Student: Which surface of the target does this binder cover?

Tutor: A largely nonpolar patch, edged with charged side chains, where strands, loops and helices meet on large ribosomal subunit protein uL23 from Latilactobacillus sakei subsp. sakei. The structures and binding effects here are all computed predictions, not measurements.

Student: The target sequence is: MEARDVILRPVVTESSMAAMDDKKYTFDVDVRANKTQVRYAIEEIFGVNVKNVNIMNVRGKLKRQGRYAGYTKKRRKAIVTLTADSKEIKIFED

The starting minibinder, 66 residues long, is: SQRPFFEMMAVYMQGVEVLTPGEKAEFKREFLRIWQAAEATDDEAVLRRYLQESKRLYRRYKRRDQ

Backbone model:
Amino acid sequence: MEARDVILRPVVTESSMAAMDDKKYTFDVDVRANKTQVRYAIEEIFGVNVKNVNIMNVRGKLKRQGRYAGYTKKRRKAIVTLTADSKEIKIFED
Amino acid sequence: SQRPFFEMMAVYMQGVEVLTPGEKAEFKREFLRIWQAAEATDDEAVLRRYLQESKRLYRRYKRRDQ
Repeated sequence: MEARDVILRPVVTESSMAAMDDKKYTFDVDVRANKTQVRYAIEEIFGVNVKNVNIMNVRGKLKRQGRYAGYTKKRRKAIVTLTADSKEIKIFED
Repeated sequence: SQRPFFEMMAVYMQGVEVLTPGEKAEFKREFLRIWQAAEATDDEAVLRRYLQESKRLYRRYKRRDQ
């Protein structure tokens, strides 16, 4: 249960960029992930402090995917709000 | 590979933390453009170049402050 297994990818759109002004960041997360798992994973990956997590479930399309046949994988998104004092972000070397 | 996208997000998080409101608005527009271009390719080498571009974008503003 690695952090990268919980957090699948960042989501960057016009609307998610607008939320970032309020320290809210959107991610695609594992369909089984709960708020606690998302919090710890984000804090581990980015070295930040999380204020709260909101989870959203996104319906799949009709196809075959993963363990649940018939539709594409259900997707789960998390909106993560960072605390005001998250000052040091890991910037990775090449 | 999704790793470059996580690294680009880290660059963005740092930028919004340290930039002035005026700098942040410009930074956000350029970052979104770079991100969308990165999403349009499957080439890892091209993806790594977009990551470097996002780092250079951040450093451009940081250098002006210092």

Each step changes the best binder so far, the parent. Binder Glu7, in helix 1, rests against target Phe92. True or false: leucine in place of Glu7 strengthens predicted binding.

Tutor: False; predicted binding is essentially unchanged, so the parent stays. Leucine only grazes target Ile91, and probably buries little of its nonpolar surface.

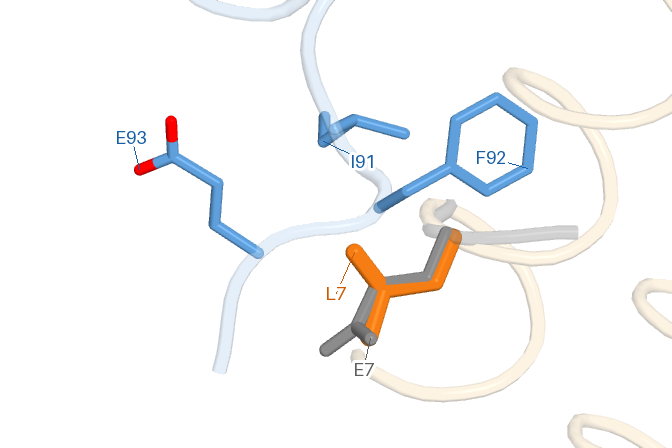
Leucine in place of Glu7, with the old side chain gray, the new one orange, and target Ile91, Phe92 and Glu93 blue. The close-ups each come from a single predicted structure, whose polar contacts are dashed; some don't hold up in repeat predictions, and the text doesn't count them.

Student: Binder Tyr58, in helix 3, has no lasting target contact. Phenylalanine in its place would impair recognition. True?

Tutor: Not true; modelled recognition stays steady, and the parent is kept. Phenylalanine also makes no lasting contact, so the hydroxyl seems dispensable.

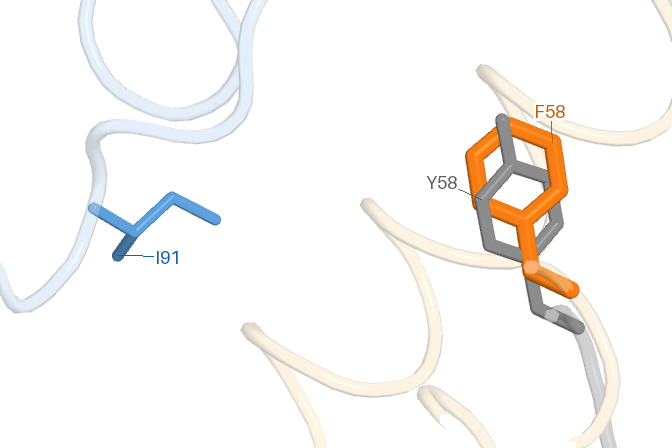
Phenylalanine in place of Tyr58, shown with target Ile91.

Student: In helix 1, Gln2 brushes target Leu8 and Arg9, while Glu7 meets target Phe92. With threonine in place of Gln2 and isoleucine in place of Glu7, does the binder retain less affinity?

Tutor: Yes, it is predicted to retain far less, and both changes are dropped. The variant cannot be placed reliably on the target, so contacts offer no explanation, and neither change can be blamed alone.

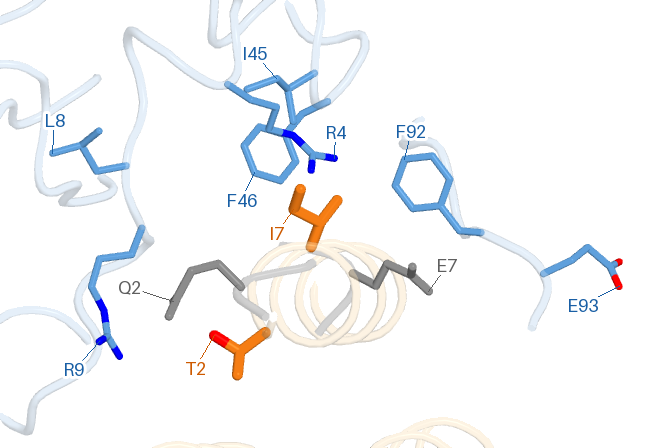
Threonine in place of Gln2 and isoleucine in place of Glu7, laid onto the parent's pose, with target Leu8, Arg9 and Phe92.

Student: How does the binder fare with glutamine in place of Glu7, beside target Phe92, and asparagine in place of Glu23, a helix 2 residue without a steady target partner?

Tutor: It fares better in the prediction and becomes the parent. The binder shifts: Gln7 meets target Glu93, Gln2 reaches target Arg9, and Phe5 settles on target Arg9 and Pro10. Shedding negative charge near the target's acidic tail may help, but either change could be responsible.

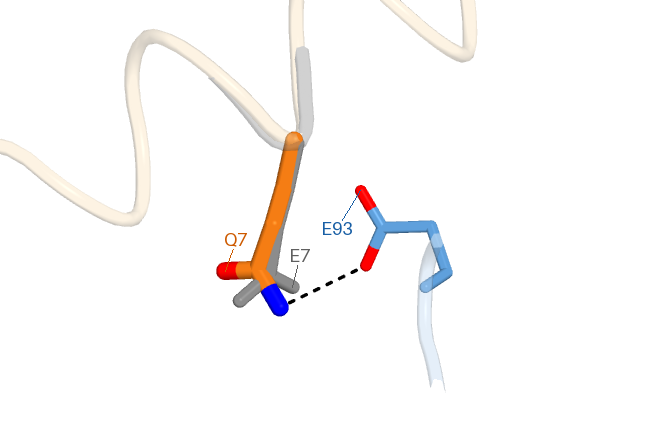
Glutamine in place of Glu7 beside target Glu93, with the old binder laid onto the new pose.

Student: Binder Trp35, in helix 2, covers target Pro10 and Val12. Is this a worse binder with valine in place of Trp35?

Tutor: Yes, it is predicted to bind far worse, so tryptophan stays. Valine reaches only target Val12, and the pose moves. A small branched side chain apparently cannot replace the broad ring spanning both residues.

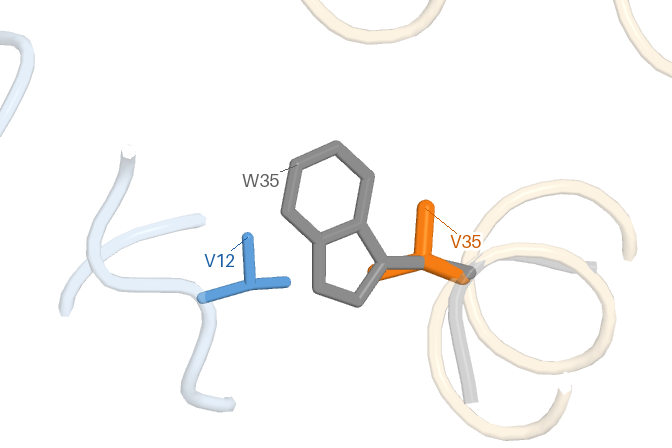
Valine in place of Trp35 beside target Val12, with the old binder laid onto the new pose.

Student: Binder Phe6, in helix 1, nestles among target Leu8, Arg9, Pro10, Phe46 and Ile91. Does tyrosine in place of Phe6 compromise recognition?

Tutor: Yes, predicted recognition is compromised, and phenylalanine remains. In a shifted pose, tyrosine touches target Arg4, Pro10 and Ile45 and hydrogen bonds to the backbone of target Ile7. That bond probably fails to repay the cost of fitting a hydroxyl into nonpolar surroundings.

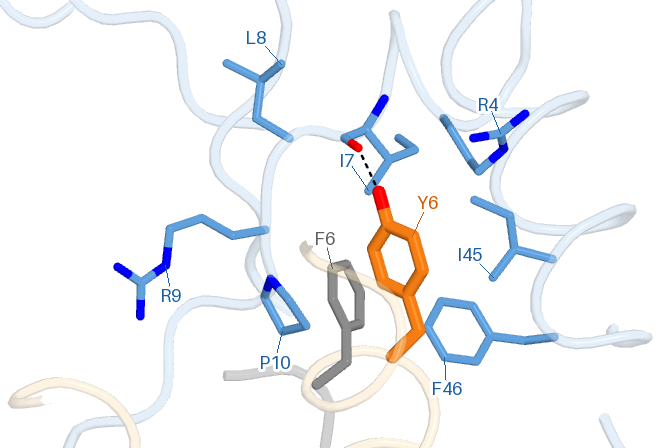
Tyrosine in place of Phe6 among target Ile7, Leu8, Pro10, Ile45 and Phe46.

Student: Its neighbor Phe5 leans on target Arg9 and Pro10. True or false: alanine in place of Phe5 strengthens predicted binding.

Tutor: False; computed binding gets weaker, and the parent stands. Alanine scarcely reaches target Pro10, and the binder repositions. The ring seems to support this parent's pose.

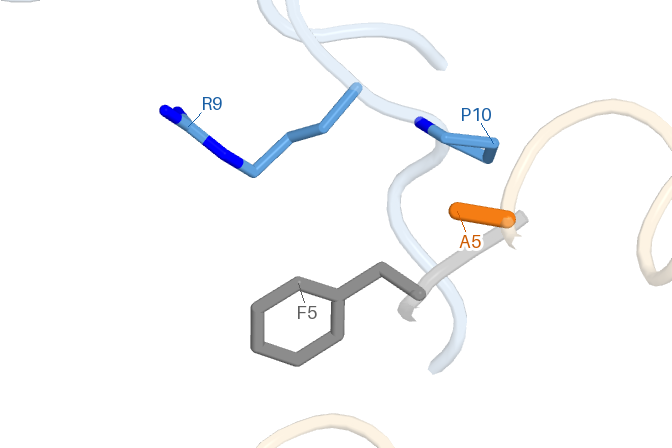
Alanine in place of Phe5 near target Arg9 and Pro10.

Student: Binder Lys28, in helix 2, lies against target Met17. Isoleucine in its place would impair recognition. True?

Tutor: True, modelled recognition is badly impaired, so lysine stays. Isoleucine still touches target Met17, but the pose shifts and binder Gln2 and Phe5 lose their contacts. Lysine's flexibility and charge may suit this edge, where it pairs with target Asp21 in some other designs.

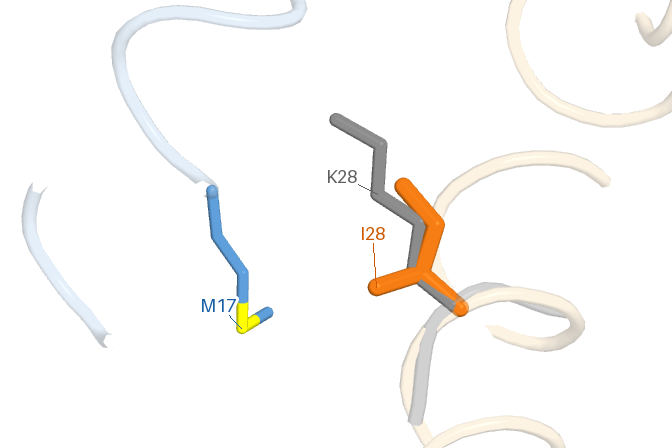
Isoleucine in place of Lys28 beside target Met17, with the old binder laid onto the new pose.

Student: Binder Glu17, in helix 1, forms a salt bridge with target Lys90. With alanine in place of Glu17, does the variant retain less affinity?

Tutor: No, it is predicted to hold more, and becomes the parent. Alanine touches target Lys87. Binder Phe6 gains target Ile7 and Ile45, and binder Met9 gains target Tyr25, while binder Gln2 and Phe5 lose their packing. The small side chain may let the helix settle more favorably, outweighing the lost salt bridge.

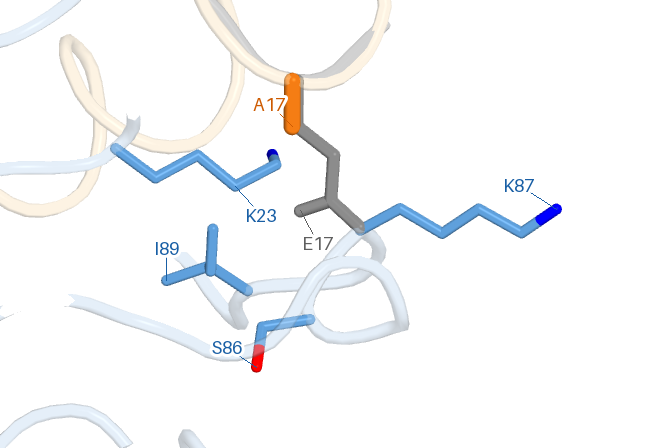
Alanine in place of Glu17 near target Lys23, Lys87 and Ile89, with the old binder laid onto the new pose.

Student: Binder Tyr58 still lacks a steady target partner. Briefly, how does methionine in place of Tyr58 fare?

Tutor: About equally in the prediction, so the parent is unchanged. Methionine finds no steady partner either, which probably explains the indifference.

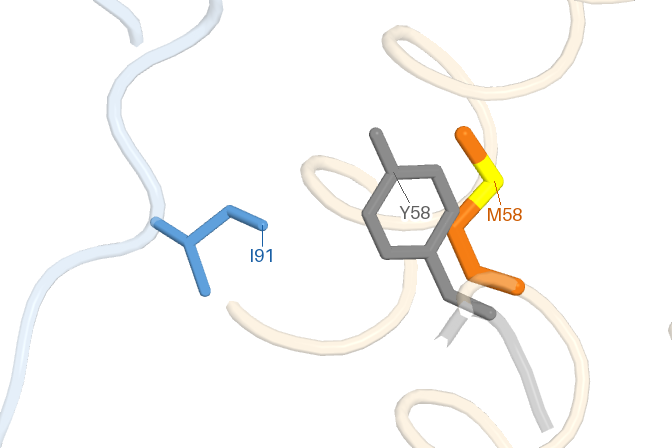
Methionine in place of Tyr58, shown with target Ile91.

Student: Binder Tyr12, in helix 1, contacts target Met17 and Tyr25. Is the binder worse with leucine in place of Tyr12?

Tutor: No, it is predicted to bind better, and this is the new parent. Leucine sits among target Val12, Met17 and Met20, a nonpolar cluster it plausibly fits better than a bulky ring does. Binder Val16 also reaches target Met20, and binder Lys24 forms a salt bridge with target Asp21.

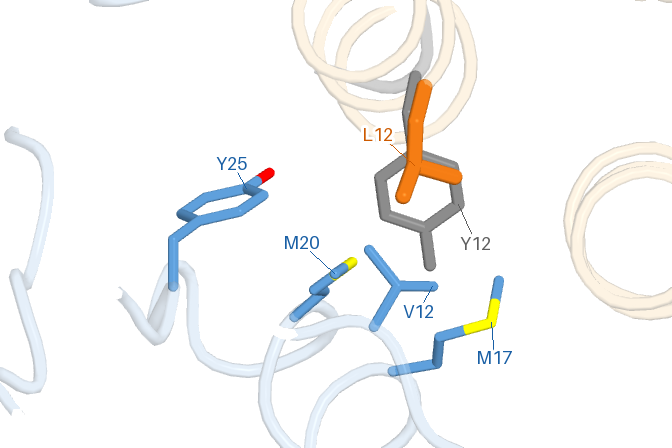
Leucine in place of Tyr12 among target Val12, Met17, Met20 and Tyr25.

Student: Binder Met9, in helix 1, fits among target Pro10, Tyr25, Phe27 and Phe46. Does tryptophan in place of Met9 compromise recognition?

Tutor: Yes, computed recognition suffers, and methionine is kept. Tryptophan keeps those partners and adds target Ile89, but binder Phe6 loses target Ile45, and binder Gln7 loses target Phe92. The rigid ring may crowd a site that flexible methionine fills comfortably.

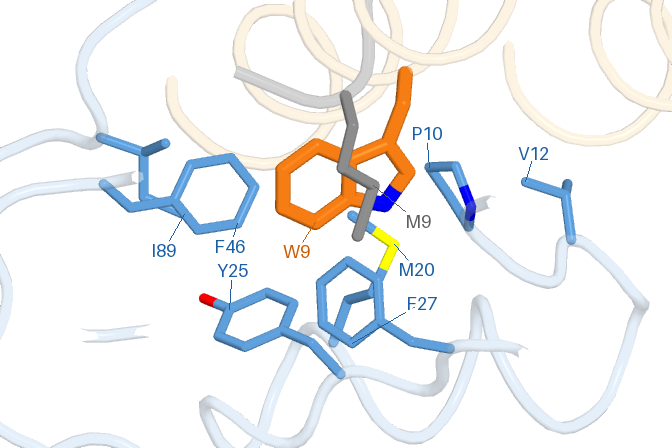
Tryptophan in place of Met9 among target Pro10, Tyr25, Phe27, Phe46 and Ile89.

Student: Binder Gln52, in helix 3, just brushes target Asp94. True or false: lysine in place of Gln52 strengthens predicted binding.

Tutor: False; predicted binding is essentially unchanged, and the parent stays. Lysine forms no lasting contact, perhaps because the target's terminal aspartate is too mobile to hold a salt bridge here.

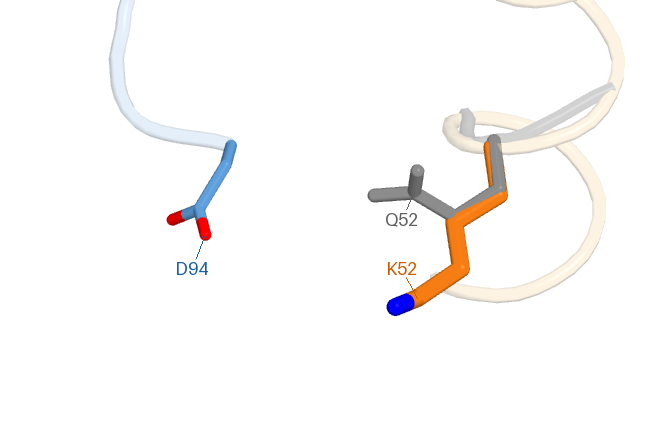
Lysine in place of Gln52, shown with target Asp94.

Student: Binder Gln14, in helix 1, touches target Ile89 and hydrogen bonds to its backbone; binder Lys24, in helix 2, pairs with target Asp21. Alanine in place of Gln14 with arginine in place of Lys24 would impair recognition. True?

Tutor: Not true; modelled recognition holds steady, and neither change is carried forward. Arginine preserves the salt bridge, while alanine loses the hydrogen bond but touches target Ile89 and Ile91. That packing may compensate, though the two effects cannot be separated.

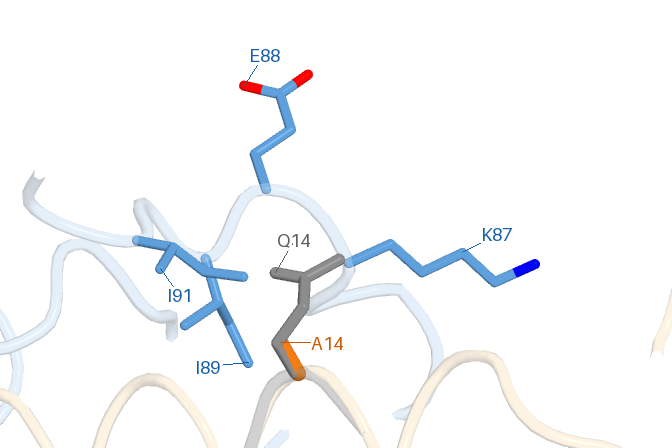
Alanine in place of Gln14 near target Ile89 and Ile91.

Student: Binder Met13, in helix 1, lies against target Tyr25, Phe46 and Ile89. Does serine in place of Met13 leave less affinity?

Tutor: No, expected affinity is about the same, and the parent remains. Serine loses target Phe46 but hydrogen bonds to target Tyr25 and the backbone of target Ile89. Those bonds may offset the lost nonpolar bulk.

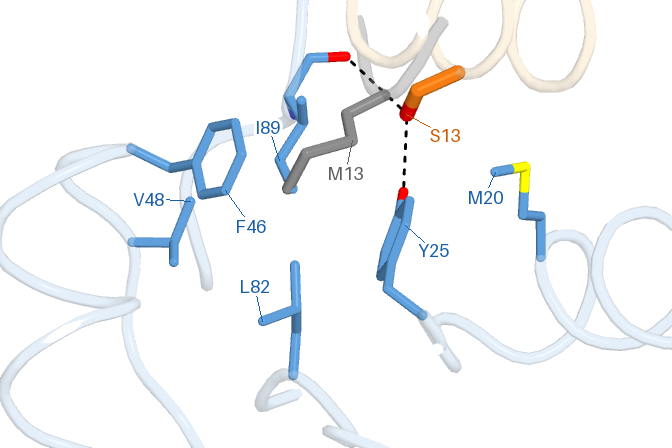
Serine in place of Met13 near target Tyr25, Phe46 and Ile89.

Student: Binder Gln7 now touches target Phe92 and hydrogen bonds to the backbone of target Phe92 and Glu93. How does arginine in place of Gln7 fare?

Tutor: It is predicted to fare about equally, so glutamine stays. Arginine exchanges those contacts for a salt bridge with target Asp94, apparently an even trade.

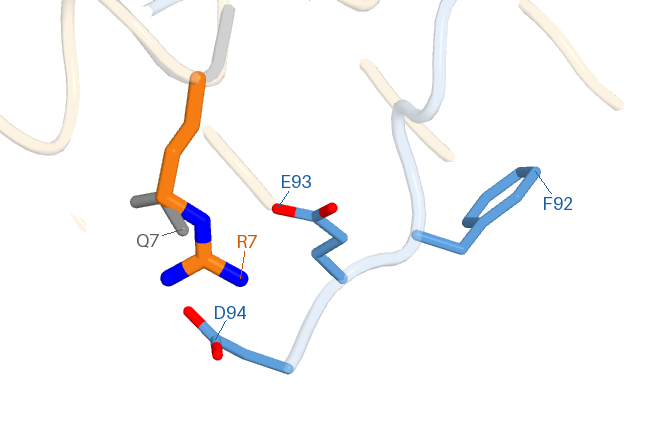
Arginine in place of Gln7 near target Phe92, Glu93 and Asp94.

Student: Gln7 holds that same target backbone, and binder Leu12 contacts target Val12, Met17 and Met20. Is the binder worse with leucine in place of Gln7 and tyrosine in place of Leu12?

Tutor: Yes, it is predicted to bind far worse, and both are discarded. Leu7 cannot make the side-chain hydrogen bonds, and Tyr12 trades target Val12 for target Tyr25. Restoring tyrosine undoes an earlier gain and probably contributes. Leucine at position 7 is neutral against the starting glutamate, but its cost against glutamine is not isolated.

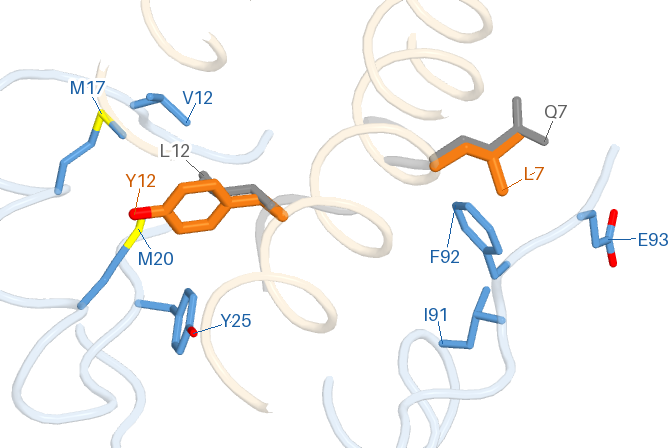
Leucine in place of Gln7 and tyrosine in place of Leu12, with target Val12, Met17, Met20, Tyr25, Phe92 and Glu93.

Student: Does methionine in place of Leu12, against target Val12, Met17 and Met20, compromise recognition?

Tutor: No, predicted recognition is unaffected, and leucine is retained. Methionine loses target Val12 but keeps both target methionines. This suggests that a nonpolar, nonaromatic side chain matters more than that particular contact.

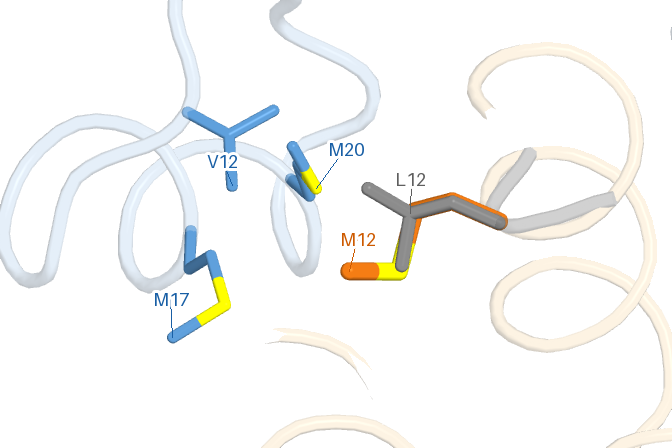
Methionine in place of Leu12 near target Val12, Met17 and Met20.

Student: Binder Phe5 now only grazes target Pro10, while Leu32, in helix 2, covers target Val12, Thr13, Glu14 and Met17. True or false: arginine in place of Phe5 with phenylalanine in place of Leu32 strengthens predicted binding.

Tutor: False; computed binding is essentially unchanged, and the parent stands. Phe32 keeps the same partners, and Arg5 sits near the like charge of target Arg9. Phe5 may matter less in this pose, although opposing effects could also cancel.

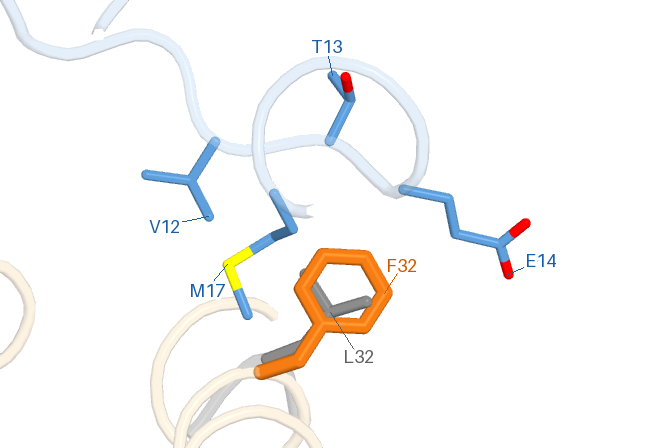
Phenylalanine in place of Leu32 against target Val12, Thr13, Glu14 and Met17.

Student: Which design comes out best overall?

Tutor: The one with glutamine in place of Glu7, leucine in place of Tyr12, alanine in place of Glu17 and asparagine in place of Glu23. It is predicted to bind far better than the start, with a confidently modelled interface.

Its sequence is: SQRPFFQMMAVLMQGVAVLTPGNKAEFKREFLRIWQAAEATDDEAVLRRYLQESKRLYRRYKRRDQ

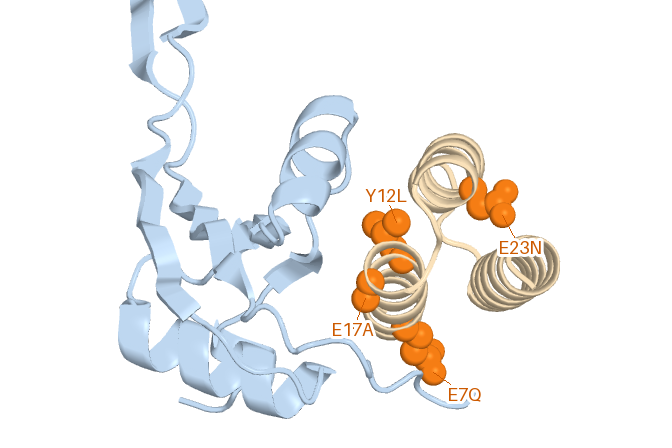
The final complex, with the target pale blue, the binder pale orange and side chains that differ from the start as orange spheres.

Student: So what does this target want from a binder?

Tutor: The predictions favor a well-fitted nonpolar face on helix 1. That means Phe6 against target Ile7, Leu8, Pro10 and Ile45, flexible Met9 among the target's aromatic rings, and leucine or methionine at position 12 against target Met17 and Met20. On helix 2, they favor broad Trp35 over target Pro10 and Val12, a large nonpolar residue at 32, and positive side chains at 24 and 28 near target Asp21.

They also prefer alanine to glutamate at binder position 17, accept glutamine or arginine at 7 and methionine or serine at 13, and show no gain from the helix 3 changes tried. They argue against adding a hydroxyl at 6, putting large rings at 9 or 12, shrinking Trp35, or using isoleucine in place of Lys28.